Nanobody substitutions at a basic, polar helical site on a Mediterraneibacter helix-turn-helix regulator

The target here was a helix-turn-helix transcriptional regulator from Mediterraneibacter, a member of a family best known for binding DNA. The site poses an awkward chemical problem. Much of it is helix surface carrying long, charged or polar side chains: H12, R15, K16, N19, E20, K21, N25, H27, R30 and Q40. Between the helices runs a short loop, G22, I23 and T24, which offers little to grip. A binder has to answer the positive charge, satisfy the polar groups, and still find enough surface to bury.

Target sequence: MLEYKSTEQFLHDYRKYLNEKGITNAHVARKMNISPQQLQNIFKKKQLNIIDLKKLCNAIDLEFIIDIKARE

The binder was a nanobody, numbered sequentially along the chain shown.

Starting nanobody: QVQLVESGGGLVQAGGSLRLSCAASGYTSSIDNMGWFRQAPGKEREGVAAMYWDDGYALYADSVKGRFTISRDKGKNTVYLQMDSLKPEDTATYYCAAITDEPDYRGKRHWGQGTQVTVSS

The predicted pose of the binder on its target:
Amino acid sequence: MLEYKSTEQFLHDYRKYLNEKGITNAHVARKMNISPQQLQNIFKKKQLNIIDLKKLCNAIDLEFIIDIKARE
Amino acid sequence: QVQLVESGGGLVQAGGSLRLSCAASGYTSSIDNMGWFRQAPGKEREGVAAMYWDDGYALYADSVKGRFTISRDKGKNTVYLQMDSLKPEDTATYYCAAITDEPDYRGKRHWGQGTQVTVSS
């Protein structure tokens, strides 16, 4: 399970997940319909929007879920 | 298609250091990343460190972070693992691994033969 705590940690964990599953950067770029350079630019971002997060997850068949809970 | 040859293993006392090397040969232009796995007797093979080939981004297992450093020499198609502050728990066969991009959108993982690292107390 990948968890978003910060952009840097998420991208680290995402790339670690790719490595563990044997999924290449080229595969992710093809699934997202972007160039390899555009994917590298995403990996360098200091912030990711929800659209980017959803696209990255969809590229490797992960369900993107946001859960908002009331504070008690 | 891609051959991986490890070297640098051995016997070392706890607190010591070793440096592993892994050279890739054959069809190396499709390498996405290279790295290291290890397997102790009776345990499953686990990832230790990996490096993405084009930008040098490094990944580490939590158990080795801060003690091990992965690096590469692209010109020699070689990845290195500097292992410092070694513990008896690091005793394992260390395997070089590479992932290549394949025409059918699948990554293919290649393994070296392994090199033994033994850390004595």

In the starting model, all three binding loops took part. In CDR1, D32 packed on target T24 and its side chain hydrogen-bonded to the backbone of N25, while N33 hydrogen-bonded to N19. In CDR2, Y52, D55, Y57 and L59 lay along H12, R15, K16 and N19, with D55 forming a salt bridge to R15. In CDR3, I99 packed on G22, D101 met T24, A26 and R30, Y105 lay on R30, and R109 reached the backbone of N19 and E20. The structures and the binding outcomes below are all computed; nobody has measured them in an experiment. Each mutant was compared with the best design so far, called the template.

The first mutant carried three substitutions, Y52D, I99N and R109S. Following them, the binder was predicted to bind the target far more weakly, and the template stayed as it was. Y52 had packed on R15 and N25, I99 on G22, and R109 had held the backbone of N19 and E20. The model gave no reliable placement for the replacements, so no new contacts can be read. Losing a ring, a greasy side chain and a long charged one together probably stripped away too much, but the shares cannot be separated.

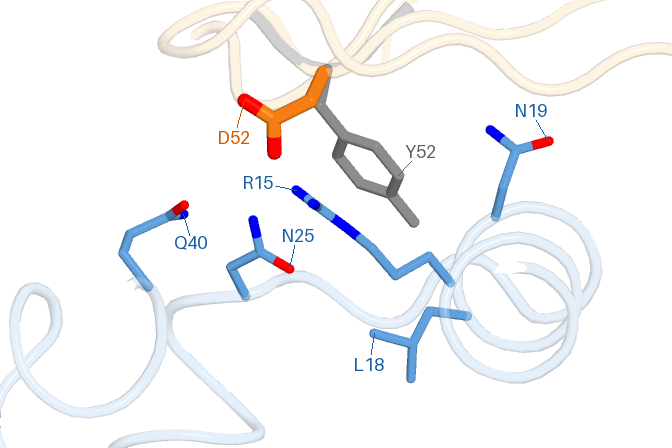
Y52D laid onto the earlier design's pose, with the old side chain in gray, the new one in orange and target residues, including R15 and N25, in blue. Only one of the repeated predictions is pictured each time, with dashes for its possible hydrogen bonds; only those that persist from model to model count as bonds in the text.

The next mutant combined Y52Q in CDR2 with Y105Q in CDR3. With both introduced, the modelled affinity of the binder for the target rose, and this mutant became the template. The contacts do not obviously explain it. Q52 only grazed R15 and N25, where Y52 had packed, and Q105 kept a backbone hydrogen bond to H27 but lost the packing on R30. Nearby, R106 gained hydrogen bonds to T24 and packing on H27, which may have compensated.

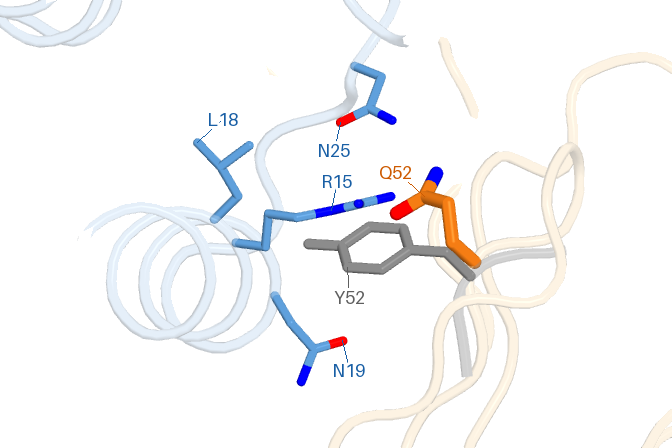
Y52Q beside target residues R15, L18, N19 and N25.

A58G, I99V and G107A were then made together. After these substitutions the binder was predicted to bind far more loosely, and the template was kept. I99 had packed on N19 and G22, G107 had touched G22 and T24 only lightly, and A58 had no steady contact with the target. The mutant's pose was too uncertain to read. V99 is smaller than isoleucine and may have filled the space less well, but the other two changes could equally have contributed.

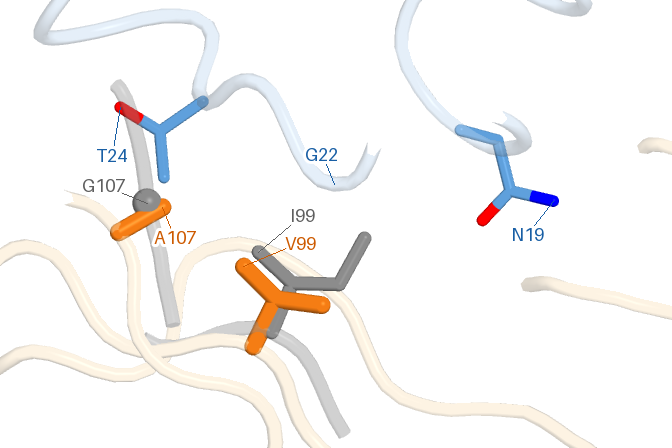
I99V and G107A near target residues N19, G22 and T24.

The next mutant paired D55T with R106N. It behaved in the predictions as a badly compromised binder, so the template did not change. D55 had formed the salt bridge with R15; T55 packed on Q40 instead. R106 had packed on I23 and H27 and made a salt bridge with target D61; N106 kept the backbone bonds to T24 and gained one to H27, but lost the salt bridge. Two charge pairings vanished at once, a plausible reason for the size of the drop, though not one that ranks the two positions.

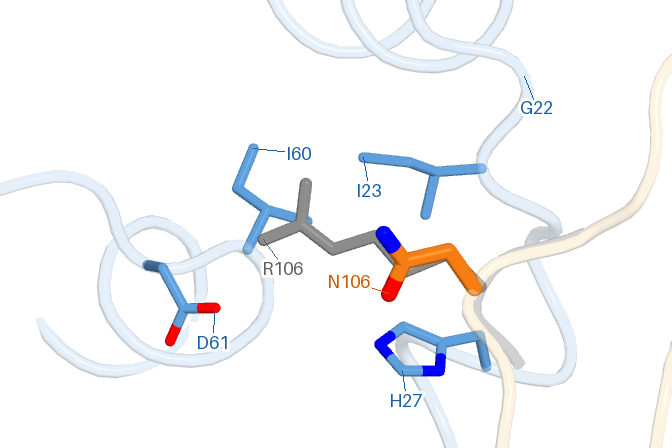
R106N among target residues G22, I23, H27, I60 and D61.

D32W, I99M and E102R followed as a set. The likely effect was that binding got much weaker, and the template stood. W32 still packed on T24 and added N25, but D32's hydrogen bond to the backbone of N25 was gone. M99 kept G22 and lost N19. R102 placed a positive side chain near R30, where E102 had made slight contact, and its backbone hydrogen-bonded to that residue. Like charges near each other may have hurt, but the trial does not isolate this.

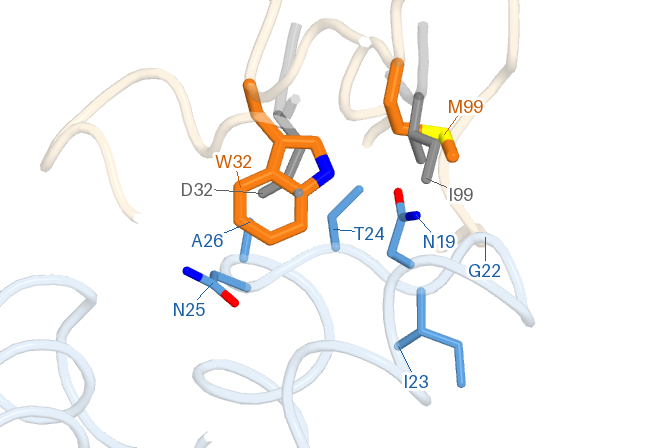
D32W and I99M around target residues N19, G22, I23, T24, N25 and A26.

In CDR2, D54I and Y57G were tried together. Binding to the target after this pair was predicted to be reduced, tentatively, and the template was retained. D54 had hydrogen-bonded to Q40; I54 packed on N25, L39 and Q40 instead. Y57 had hydrogen-bonded to H12 and packed on R15, whereas G57 had no steady contact. The missing aromatic side chain is one likely cause, but with D54I also present it could not be given the whole blame.

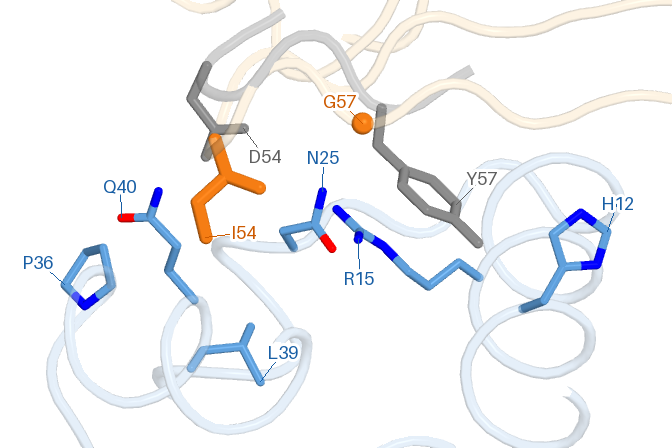
D54I and Y57G, with target residues H12, R15, N25, P36, L39 and Q40.

D32E was a single substitution, lengthening an acidic side chain by one carbon. Following it, the binder was predicted to bind the target about as strongly as before, and the template was left unchanged. E32 packed on T24 and N25 and hydrogen-bonded to the backbone of both N25 and A26, so the original interaction survived. Elsewhere, I99 lost its packing on N19, and D101 lost its contacts with T24. Keeping the acid probably preserved most of what this position supplied.

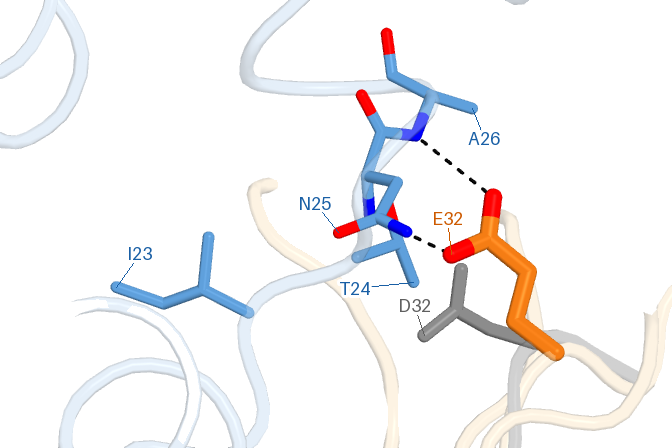
D32E near target residues I23, T24, N25 and A26.

The next mutant removed two acids, through D55G and D101S. With these introduced, the computed affinity of the binder for the target fell, and the template remained. G55 made no steady contact where D55 had paired with R15. S101 only brushed T24 and A26, where D101 had hydrogen-bonded to T24 and made a salt bridge with R30. New hydrogen bonds from Q52 to R15 and from the backbone of Q105 to R30 did not make up the difference. Loss of negative charge facing two arginines is the likely reason, shared between the positions.

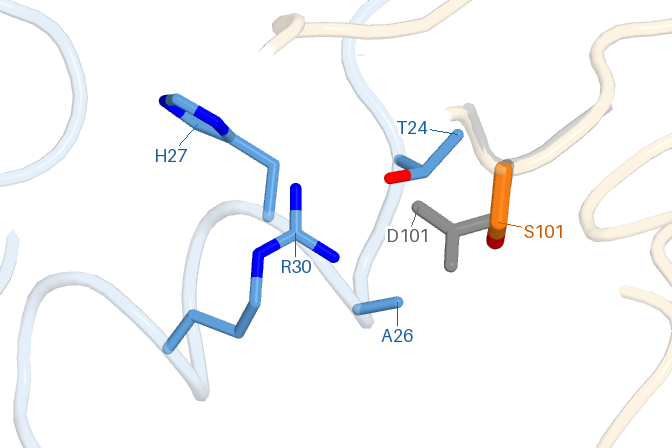
D101S beside target residues T24, A26, H27 and R30.

Y57G was then made alone. After it, the binder was predicted to bind more loosely, and the template stayed in place. Y57's hydrogen bond to H12 and its packing on R15 disappeared, leaving no steady contact from position 57. Q52 gained packing on R15 and a hydrogen bond to N25, but evidently not enough to compensate. With no partner substitution, this result ties a predicted loss to removing the tyrosine side chain itself.

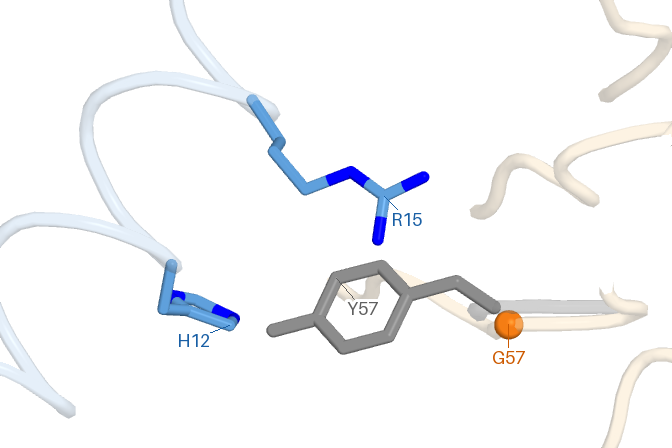
Y57G at target residues H12 and R15.

S30G, N33S and Q105Y were combined next. The mutant behaved in the predictions as an improved binder and became the template, now with tyrosine back at 105. The contacts offer only a partial account. Position 30 made no steady contact before or after, and both N33 and S33 merely grazed N19. Y105 touched H27 and R30 lightly, losing Q105's backbone hydrogen bond to H27. Q52 gained a hydrogen bond to N25, while D54 lost its bond to Q40. None of the three can be singled out.

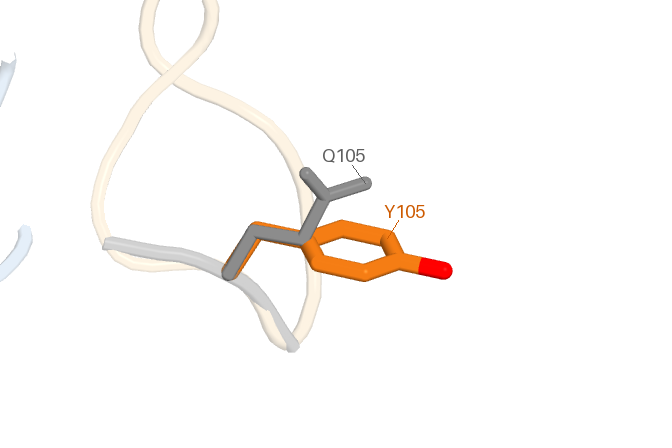
Q105Y, drawn without target residues because none lies close enough.

G107Y put a large aromatic ring where glycine had been. The likely effect was that binding got much weaker, and the template was kept. G107 had only light contact with G22 and T24, and the mutant's pose could not be trusted. The simplest inference is that a bulky side chain did not fit this close approach to the loop.

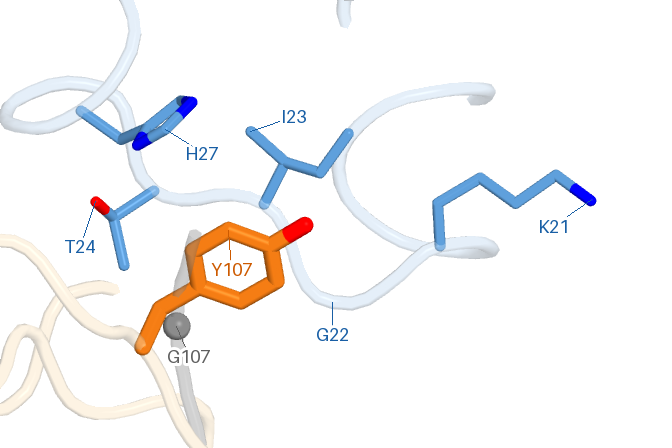
G107Y near target residues K21, G22, I23, T24 and H27.

Q52Y returned tyrosine to position 52, by itself and on the improved background. Binding to the target after it was predicted to be improved, tentatively, and the mutant became the template. Q52 had offered one hydrogen bond to N25; Y52 packed on both R15 and N25 and hydrogen-bonded through its side chain to the backbone of R15. The larger aromatic surface is a reasonable explanation. The earlier gain with Y52Q had come alongside Y105Q, so it never showed that glutamine was the better choice here.

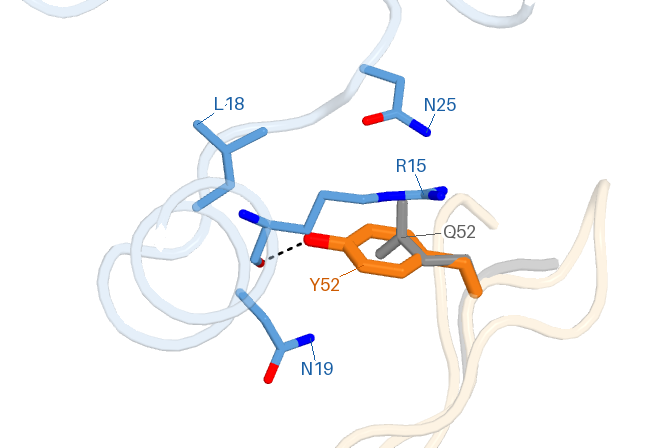
Q52Y beside target residues R15, L18, N19 and N25.

D101M swapped an acid for a greasy side chain of greater length. Following it, the binder was predicted to bind the target more weakly, and the template did not move. D101 had hydrogen-bonded to T24 and packed on T24 and A26; M101 kept only the packing on A26. Y57 also lost its hydrogen bond to H12. Methionine cannot replace the polar interaction with T24, which probably mattered more than any added bulk.

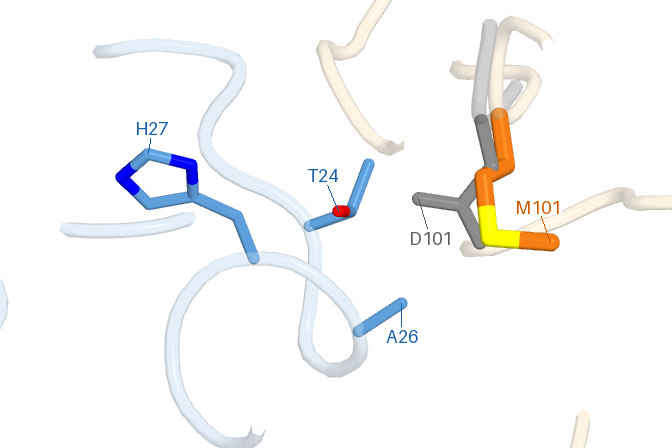
D101M with target residues T24, A26 and H27.

L59Q changed a greasy CDR2 side chain to a polar one. With it introduced, the modelled affinity of the binder for the target fell sharply, and the template was unchanged. L59 had packed on K16 and N19, and no dependable pose was available for Q59. Although the neighbouring target residues are polar, the interface probably needed a nonpolar side chain here to cover them.

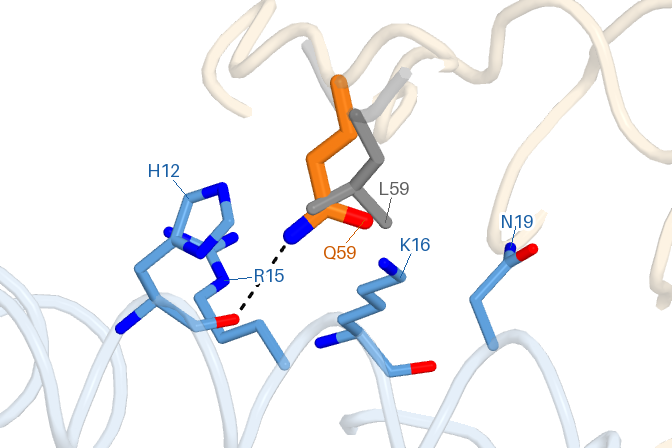
L59Q near target residues H12, R15, K16 and N19.

Y105F removed only the tyrosine's hydroxyl. After it, the binder was predicted to bind about as before, and the template was retained. Y105 had packed on R30, and its backbone had hydrogen-bonded to H27 and R30; F105 was left with a light touch on R30. That the prediction held despite these losses suggests that neither the hydroxyl nor those contacts were critical.

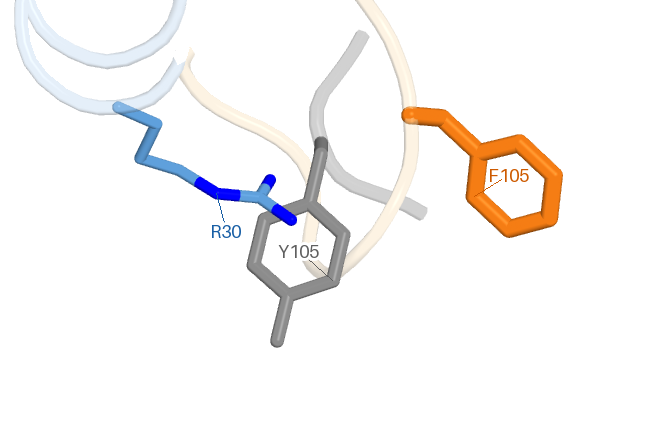
Y105F beside target residue R30.

The next mutant carried S33N, Y52G and D55P. It behaved in the predictions as a badly compromised binder, so the template stood. S33 had hydrogen-bonded to N19, Y52 had packed on R15 and N25, and D55 had paired with R15. The mutant's placement was unreliable. Loss of both the ring and the acid facing R15 is a likely contributor, but the effect of S33N cannot be separated from theirs.

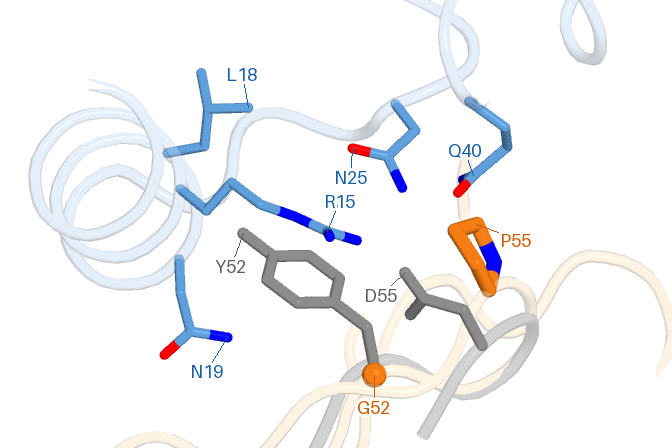
Y52G and D55P laid onto the earlier design's pose, with target residues R15, L18, N19, N25 and Q40.

Y57F kept the aromatic ring and dropped its hydroxyl. The likely effect was that binding got neither stronger nor weaker, and the template was kept. The hydrogen bond to H12 was lost, but F57 still packed on H12 and R15, and L59 gained packing on H12. Set against Y57G, this points to the ring as the part that counted.

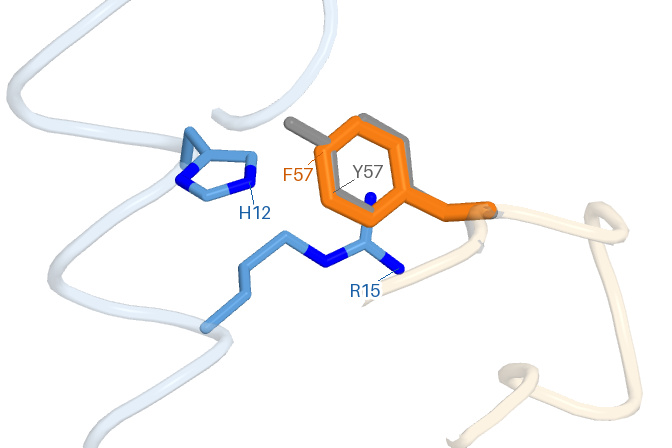
Y57F on target residues H12 and R15.

The overall best was therefore the mutant that Q52Y produced, predicted to bind far better than the starting nanobody. Since positions 52 and 105 had both returned to tyrosine, it differed from the start only by S30G and N33S. Those two were never tested apart, and their contacts do not explain so large a gain.

Best nanobody: QVQLVESGGGLVQAGGSLRLSCAASGYTSGIDSMGWFRQAPGKEREGVAAMYWDDGYALYADSVKGRFTISRDKGKNTVYLQMDSLKPEDTATYYCAAITDEPDYRGKRHWGQGTQVTVSS

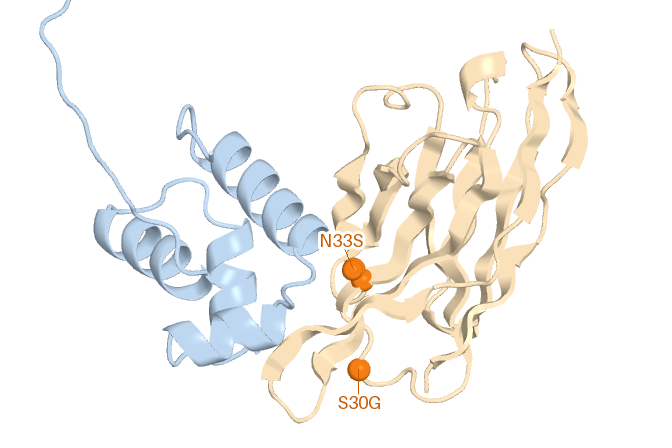
The whole complex, with the target in pale blue, the binder in pale orange and the side chains that differ from the start as orange spheres.

Taken together, the predictions favored a binder that met this site with acids and well-placed rings. The clearest evidence came from single substitutions. Position 57 wanted an aromatic ring against H12 and R15: phenylalanine served as well as tyrosine, and glycine did not. Position 52 favored tyrosine over glutamine on R15 and N25. Position 59 needed a greasy side chain on K16 and N19. Position 101 favored aspartate, which could bond to T24, over methionine. Position 107 should stay small, since tyrosine there was heavily penalized. Position 32 accepted either acid, while position 105 tolerated loss of its hydroxyl.

Other lessons are less certain because the substitutions came in company. Every mutant that lost D55, the partner of R15, was predicted to be worse, so an acid there is the cautious choice. Isoleucine at 99, beside N19 and G22, and the arginines at 106 and 109 are also best kept. Glycine at 30 with serine at 33 is worth carrying forward as a pair. What to avoid is removing acids that face the target's arginines, trimming the CDR2 rings to glycine, or crowding the G22 to T24 loop.